The site on this bacterial phospholipase D mixes two kinds of chemistry. Aromatic and aliphatic side chains from its strands and helices lie among asparagines, glutamines and histidines, so a binder has to cover the oily patches without stranding the polar groups.

The target sequence is: MLSFLSDRNTPSASQTETPPPKWQVYFSPRGGATSAKVQALNNAKSTVLVQAYSFTSHPIADALVRAHRRGVEVQAILDRSKRTQKYNTADMLVRVGIPVLIDASHAIAHNKVMIIDNDVGVTGSFNFTKAVEERNAENLLIIRNKQITALYVGNWRLDKDHSSPFYPQALR

The starting design, a 71-residue minibinder, is: DEEILQEFLVYFKQKSIDKDGNEILVDVYIVQRIIRGKKGMYIKNYFKVITPSGEIKEGENTVYLREPLNQ

Predicted structure:
């Protein structure tokens, strides 16, 4: 089994002493993808924009709440088809004051993207293409590049413009 | 057909752990393309990771960049 050590990229020093690499790739399962996302969110200073098709990961939701409590501006867009998904985290996020919006666009495949501080892009999705059907075959790319993340921000804002607020109601 | 607007080729080494718990360095190759397709723009990333023993893992992902809505 091959796994990546995102927390071992820096020898013995604090994670804040050595600049993180501009590119990182992770695979699941046990490849460090969730830990890498959490670490990136723990380092957020100003903004976190999230676009997700389905959002049931409690470690990531907890990291967003921690960022929000530090004063980071956190906003999330979720897909309409997952609004009532059991165990979704949208209700928890809204109740602590994190805006969650529902994207009602039906015809477009949805991204799995986080943009942190307008200069760190985190993408995670797996297409069943030439890759063999492997259990939990997800990949994660972290890009520290302002030009690329500006494209992600632009798209996030366009999708926000046709999204509506999620209200924490036990309806349906 | 689709048009490749930009292409980035990236190579780096990244730390990983093998099946025996040993720390290893893997070679990571990424091709990133910004593509104008018929339904809008997207970014496609292809990954290849090669271990010191020659094991290869591949993956890909896509980030869609939709054109502005005209309403």
């Amino acid at each position: 089994m091959l796994s990546f050590l995102s927390d071992r990229n820096t020898p013995s020093a604090s994670q804040t002493e050595t600049p993180p690499p501009k590119w990182q790739v992770y695979f699941s399962p046990r490849g460090g993808a969730t830990s890498a996302k959490v670490q990136a969110l723990n380092n957020a200073k100003s903004t976190v924009l999230v676009q997700a098709y389905s959002f049931t990961s409690h470690p990531i939701a907890d990291a967003l709440v921690r960022a929000h409590r530090r004063g980071v501006e956190v906003q999330a867009i979720l897909d309409r088809s997952k609004r009532t998904q059991k165990y979704n985290t949208a209700d928890m996020l809204v109740r602590v004051g994190i805006p969650v919006l529902i994207d009602a666009s039906h015809a477009i495949a949805h991204n799995k993207v986080m943009i942190i501080d307008n200069d760190v892009g985190v993408t995670g999705s797996f297409n069943f293409t030439k890759a063999v059907e492997e259990r939990n075959a997800e990949n994660l790319l972290i890009i520290r590049n302002k030009q690329i993340t500006a494209l992600y921000v632009g798209n996030w804002r366009l999708d926000k413009d046709h999204s509506s607020p999620f209200y924490p109601q036990a309806l349906r | 057909d689709e048009e490749i607007l930009q292409e980035f080729l990236v190579y780096f080494k990244q730390k990983s752990i093998d099946k025996d718990g040993n720390e290893i360095l893997v070679d990571v190759y990424i091709v990133q393309r910004i593509i104008r397709g018929k339904k809008g723009m997207y970014i496609k990333n292809y990954f290849k990771v090669i271990t010191p023993s020659g094991e290869i893992k591949e993956g890909e992902n896509t980030v869609y960049l939709r054109e502005p809505l005209n309403q």

Nothing here was measured: the structures and all effects on binding come from a model's predictions. Every mutation is in the binder, whose four strands face the target. Each variant is made from the running best, initially the starting design, and compared with it.

## Positions 63 and 65

What happens when valine 63 goes to isoleucine and leucine 65 to phenylalanine? The variant is predicted to bind much more weakly. On the fourth strand, Val63 rests against target Val113, Thr123 and Tyr152, and isoleucine loses Val113. Phe65 extends leucine's contact with target Leu151 to Tyr152 and Asn155, but the binder moves. The added bulk may fit poorly, though neither mutation can be blamed alone.

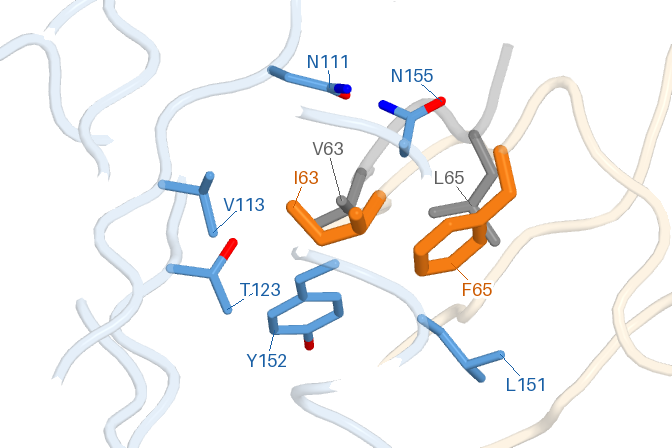
Valine 63 to isoleucine and leucine 65 to phenylalanine near target Thr123, Leu151 and Tyr152, with old side chains gray, new ones orange and the target blue. Dashes in these pictures mark polar contacts in a single prediction; the text counts only contacts that most of the models share.

## Positions 32 and 43

How does glutamine 32 to lysine fare alongside isoleucine 43 to valine? The calculation strongly disfavors the pair and finds no reliable placement for the binder. Gln32, on the second strand, had grazed target Trp23, Ile143 and Ile148, while Ile43, on the third, lay against target Tyr152. A charge beside that oily patch could be costly, as could shortening residue 43.

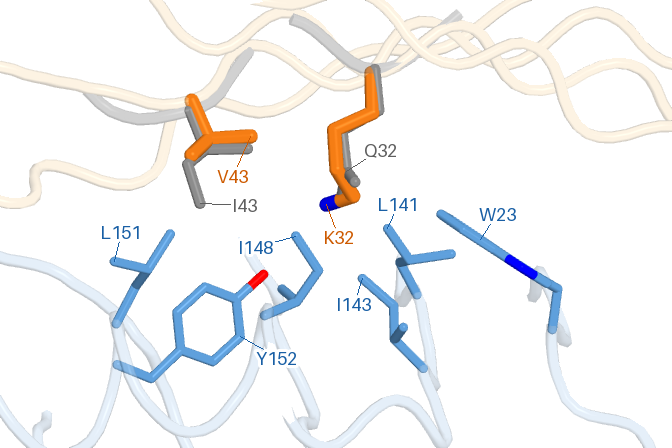
Glutamine 32 to lysine and isoleucine 43 to valine, overlaid on the earlier pose near target Trp23, Ile148 and Tyr152.

## Position 16

What does serine 16 to proline do? It is predicted to impair binding. Ser16, on the first strand, hydrogen-bonds to the backbone of target Ser3 and Phe4 and leans on Phe4. Proline holds no lasting contact, and the binder repositions. With neither a hydroxyl nor a backbone NH, it probably suits this strand poorly.

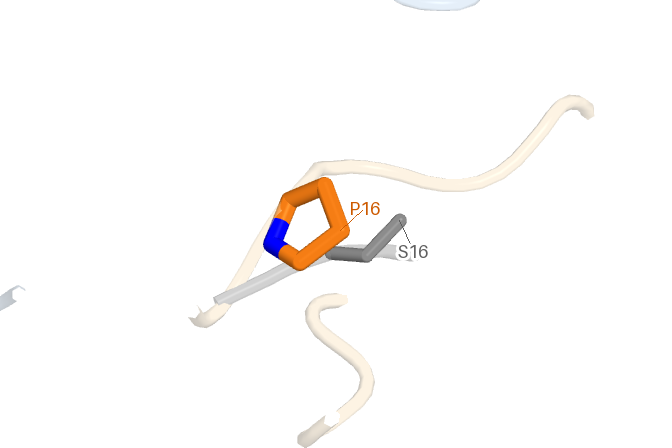
Serine 16 to proline, with the old binder overlaid on the new pose.

## Positions 23 and 30

What follows from glutamate 23 to phenylalanine with isoleucine 30 to valine? Predicted binding is reduced. Both sit on the second strand, where Glu23 only brushed target Leu5 and phenylalanine finds no regular partner. Val30 still meets target Trp23, perhaps covering it less well. Binder Phe47 also trades target Leu141 for Phe27, so no single cause stands out.

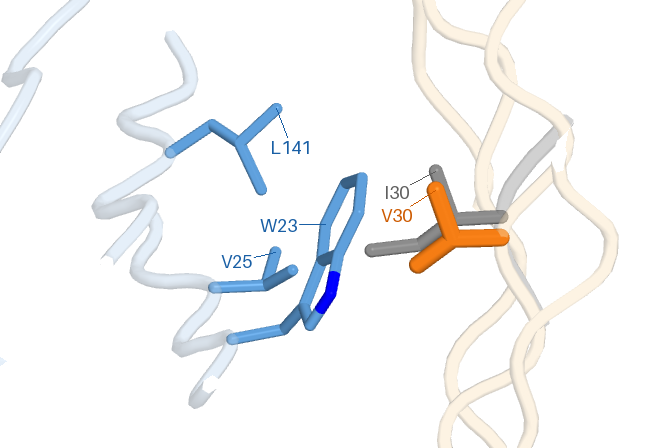
Isoleucine 30 to valine beside target Trp23, Val25 and Leu141.

## Position 15

Does lysine 15 to glutamate matter? This charge reversal is predicted to weaken binding. The backbone hydrogen bond between this first-strand residue and target Leu5 disappears. Glutamate could make the same bond, so the effect is presumably indirect.

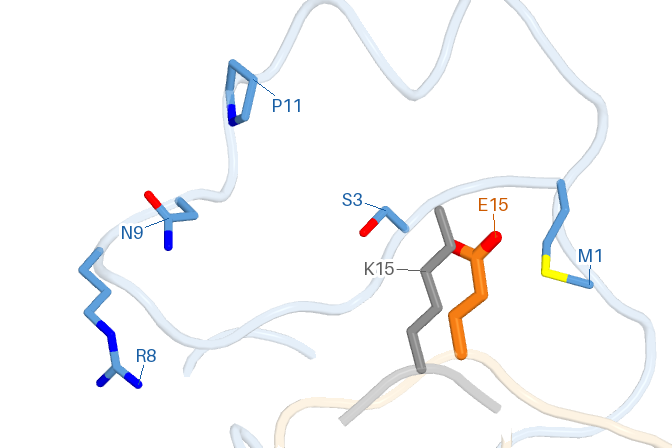
Lysine 15 to glutamate near target Ser3, Arg8 and Asn9.

## Positions 30 and 47

What about isoleucine 30 to methionine with phenylalanine 47 to glutamate? Predicted binding falls sharply, and the model cannot settle on a complex. Ile30 had lain against target Trp23, and Phe47, on the third strand, covered target Val25, Asn139 and Leu141. Burying a carboxylate on that largely nonpolar surface is a likely penalty, although methionine may contribute.

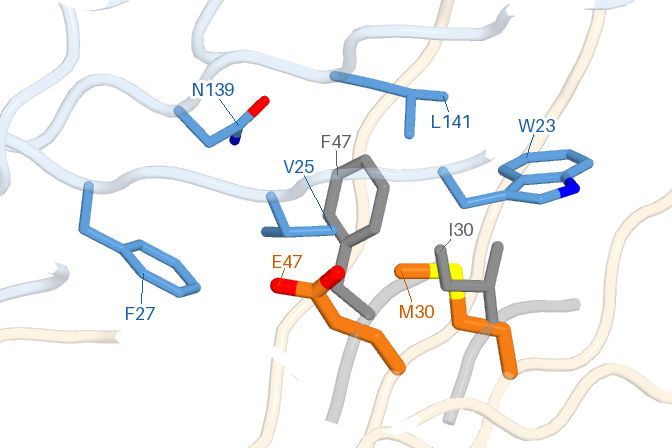
Phenylalanine 47 to glutamate and isoleucine 30 to methionine, overlaid on the earlier pose near target Trp23, Val25 and Leu141.

## Position 26

What comes of valine 26 to isoleucine? Predicted binding is essentially unchanged, and the running best stays. This second-strand residue loses its contact with target Phe4, while binder Arg66 gains a hydrogen bond to target His106. The Phe4 contact may be minor, or the changes may offset each other.

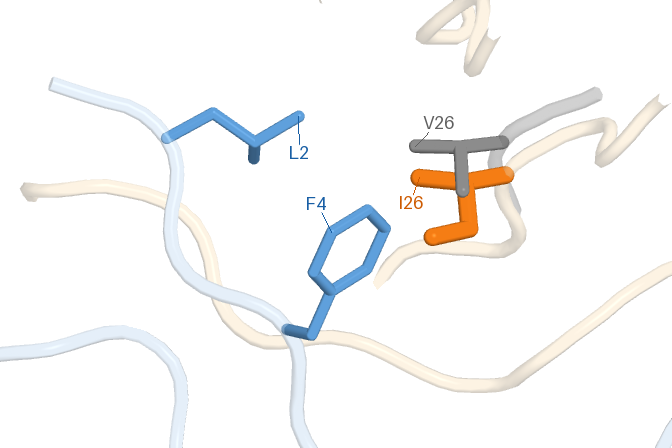
Valine 26 to isoleucine near target Leu2 and Phe4.

## Positions 43 and 65

How do isoleucine 43 to leucine and leucine 65 to tyrosine perform together? They are disfavored by the calculation. Leu43 keeps the contact with target Tyr152. Tyr65 reaches beyond target Leu151 to Gly154 and Asn155, and the binder sits differently. The ring may push against this helix, but its effect cannot be separated from that of Leu43.

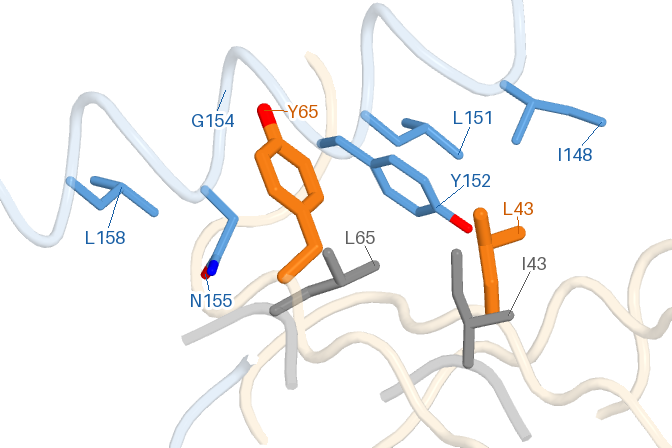
Leucine 65 to tyrosine and isoleucine 43 to leucine near target Leu151, Tyr152 and Asn155.

## Position 62

What is the effect of threonine 62 to aspartate? The variant is predicted to bind more weakly. Both side chains merely skim target Asn111, so local contacts do not explain it. The binder does move, possibly because aspartate supports the fourth strand less well than β-branched threonine.

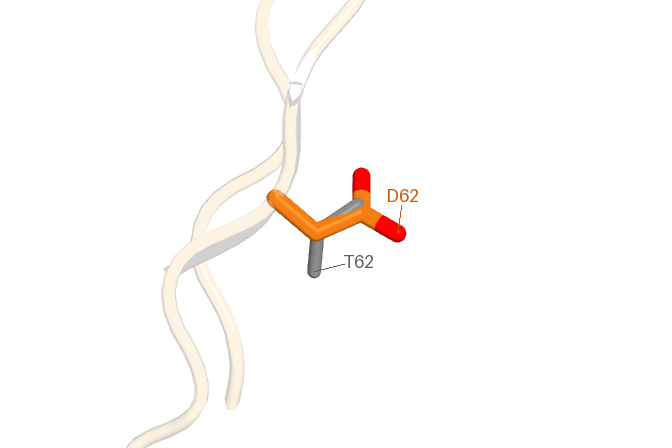
Threonine 62 to aspartate, with the old binder overlaid on the new pose.

## Positions 8 and 19

Do phenylalanine 8 to methionine and lysine 19 to alanine make a difference? Predicted binding stays about level, and neither is kept. On the first strand, residue 8 swaps a faint contact with target Ile148 for one with Trp23. Loop residue 19 gives up a marginal touch on target Met1, so little seems to be at stake.

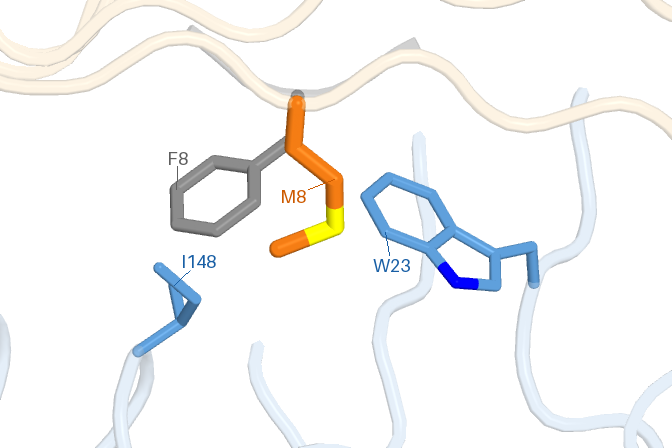
Phenylalanine 8 to methionine near target Trp23 and Ile148.

## Positions 12 and 67

What results from phenylalanine 12 to tyrosine with glutamate 67 to tryptophan? The pair is predicted to improve binding, and the variant becomes the running best. Phe12, on the first strand, lay against target Trp23 and Gln24. Tyrosine keeps the Trp23 contact and hydrogen-bonds to the backbone of target Trp23 and Val25, plausibly through its hydroxyl. In the loop after the fourth strand, Trp67 meets target Ala109, where glutamate had no consistent partner. Either mutation could supply the gain.

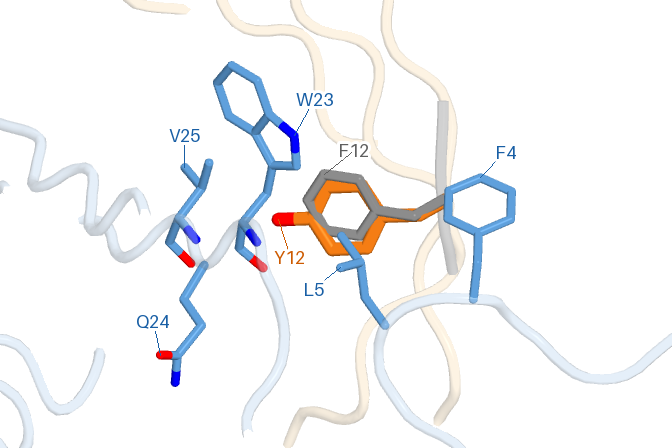
Phenylalanine 12 to tyrosine beside target Trp23, Gln24 and Val25.

## Positions 15 and 58

Where do lysine 15 to phenylalanine and glutamate 58 to alanine lead? They are predicted to impair binding severely. Lys15 has no persistent contact in the running best, whereas Phe15 forms a backbone hydrogen bond with target Leu5 and lies against Arg8. On the fourth strand, residue 58 still grazes target Phe27 but no longer Asn136. These contacts do not account for so large a loss.

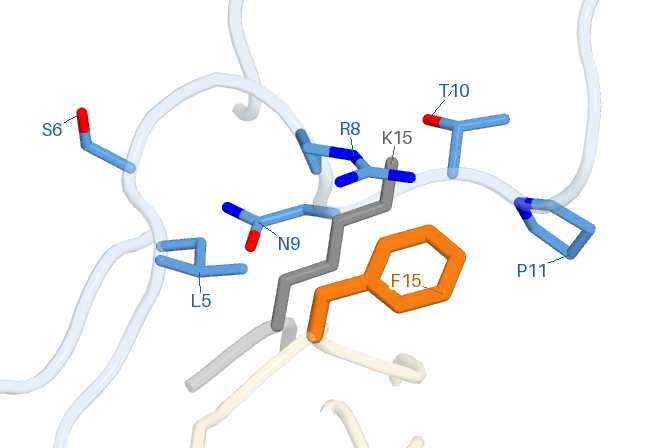
Lysine 15 to phenylalanine near target Leu5, Arg8 and Asn9.

## Positions 47 and 65

What if phenylalanine 47 goes to tryptophan and leucine 65 to phenylalanine? Predicted binding is greatly reduced, with no dependable pose. Phe47 had covered target Val25, Asn139 and Leu141, and Leu65 had met target Leu151 and Tyr152. Both replacements are larger, so crowding at either place is plausible.

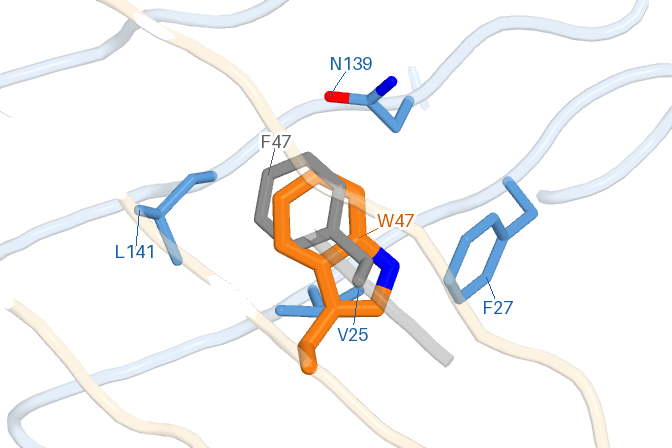
Phenylalanine 47 to tryptophan near target Val25, Phe27, Asn139 and Leu141.

## Position 32

How does glutamine 32 to leucine turn out? It is predicted to strengthen binding and joins the running best. Glutamine touched target Trp23, and leucine spans both Trp23 and Ile148. Binder Phe8 settles against the same two residues, and binder Gln6 gains a hydrogen bond to target Gln147. This oily patch appears to prefer a hydrocarbon to an amide, consistent with the earlier result for the variant carrying lysine here.

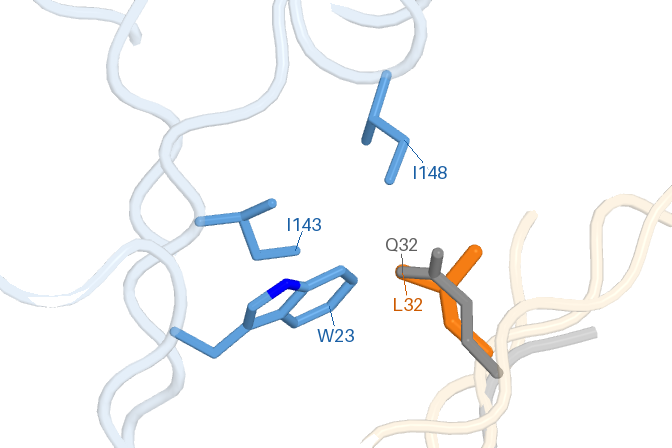
Glutamine 32 to leucine near target Trp23, Ile143 and Ile148.

## Positions 6 and 63

What do glutamine 6 to aspartate and valine 63 to isoleucine bring? The variant is predicted to bind far more weakly. Asp6, on the first strand, retains the hydrogen bond to target Gln147, and Ile63 still meets target Thr123 and Tyr152. Binder Leu69 loses target His162, but the contacts explain little. Ile63 has now appeared in two strongly disfavored variants, which makes it suspect without isolating it.

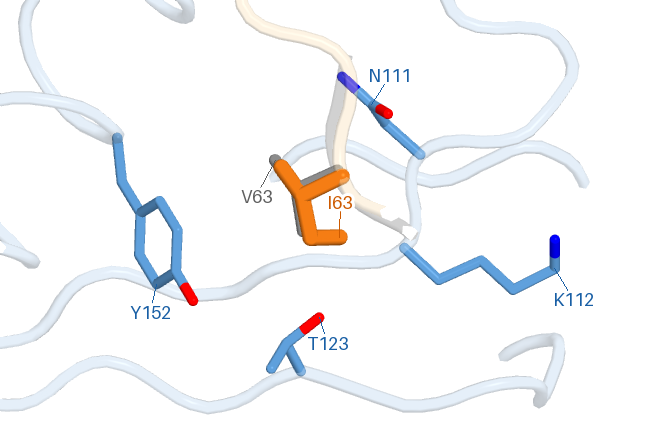
Valine 63 to isoleucine near target Asn111, Thr123 and Tyr152.

## Positions 20 and 47

What happens with aspartate 20 to asparagine and phenylalanine 47 to valine? This variant is favored by the calculation and becomes the running best. Loop residue 20 makes no sustained contact in either form. Val47 keeps phenylalanine's contacts with target Val25 and Phe27 but releases Asn139, and binder Ile43 gains target Leu151. A compact nonpolar residue may let the surfaces nest better, which would fit the earlier glutamate and tryptophan results, though Asn20 may share the credit.

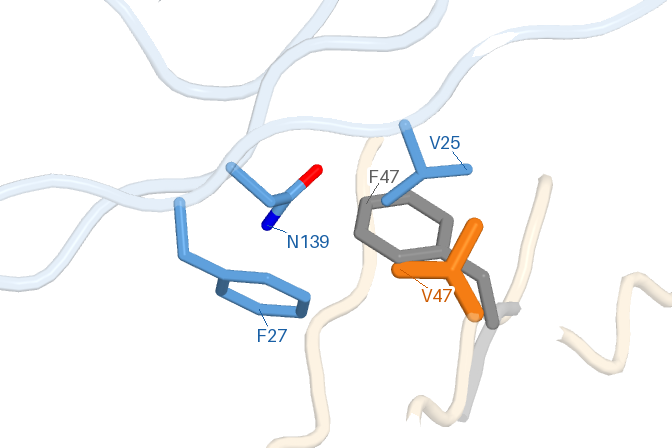
Phenylalanine 47 to valine near target Val25, Phe27 and Asn139.

## Position 6

How does glutamine 6 to glutamate compare? Predicted binding hardly changes, so glutamine stays. The hydrogen bond to target Gln147 fades to a light touch, suggesting that it contributes little. An acid is tolerated here, which adds to the suspicion of Ile63 in the aspartate variant.

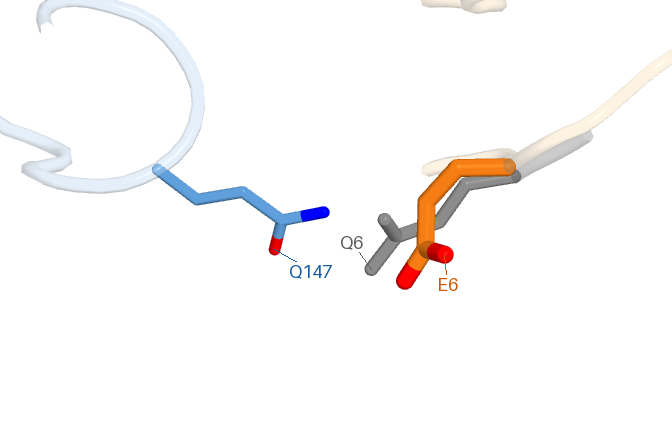
Glutamine 6 to glutamate beside target Gln147.

## Positions 32 and 65

What comes of leucine 32 to valine with leucine 65 to tryptophan? The combination is predicted to weaken binding. Val32 still meets target Trp23 and Ile148, and Trp65 still meets target Leu151 and Asn155, but binder Tyr64 loses target Ala109. Valine may fill its patch less fully, or tryptophan may disturb its neighbor.

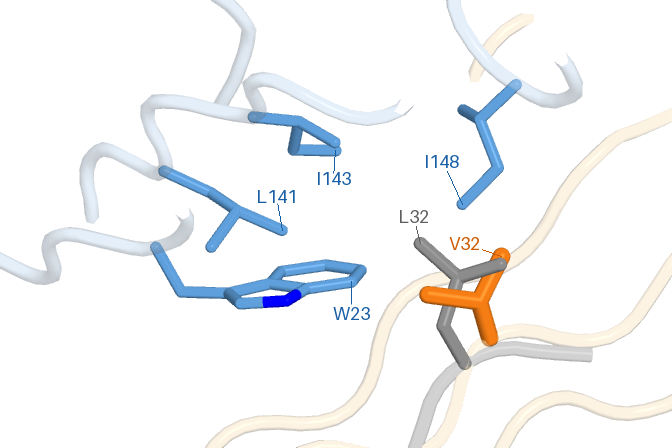
Leucine 32 to valine near target Trp23, Ile143 and Ile148.

## What the target wants

The overall best design carries Tyr12, Asn20, Leu32, Val47 and Trp67. It is predicted to bind much more tightly than the starting design, and its interface is modelled with confidence.

Its sequence is: DEEILQEFLVYYKQKSIDKNGNEILVDVYIVLRIIRGKKGMYIKNYVKVITPSGEIKEGENTVYLRWPLNQ

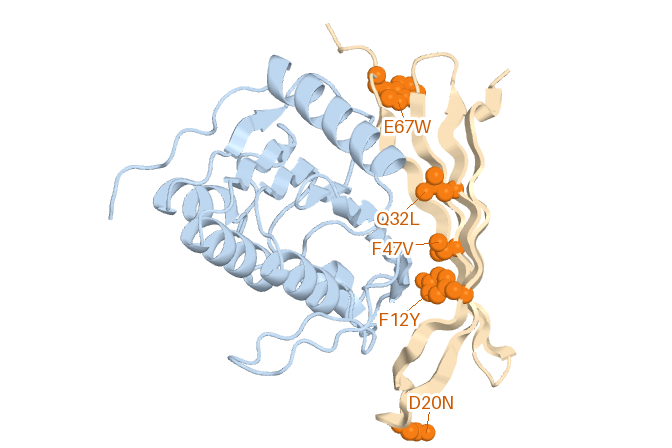
The final complex, with the target pale blue, the binder pale orange and the side chains that differ from the start as orange spheres.

The predictions favor nonpolar cover for the target's oily patches. Binder Phe8, Val10, Ile30 and Leu32 gather around target Trp23, with Phe8 and Leu32 also reaching Ile148. Leucine at 32 is the only gain traced to a single mutation. Binder Val28, Val47 and Val49 cover target Val25 and Phe27, while binder Ile43, Val63 and Leu65 lie along the helix bearing target Leu151 and Tyr152.

Hydrogen bonds border this core. Binder Tyr12 and Gln14 engage the backbone of the target's Trp23 to Val25 strand, and binder Asn61 engages target Thr123 and Gly124. The backbone of binder Tyr64, Arg66 and Trp67 bonds to target Asn111, Asn155 and His106.

The calculations disfavor proline at binder position 16, aspartate at 62 and glutamate at 15. On the weaker evidence of paired mutations, they also argue against charge at 32 or 47, tryptophan at 47, isoleucine at 63 and aromatic rings at 65. Overall, they favor modest aliphatic side chains at 32, 47, 63 and 65, with hydrogen-bonding groups placed where the target's backbone is within reach.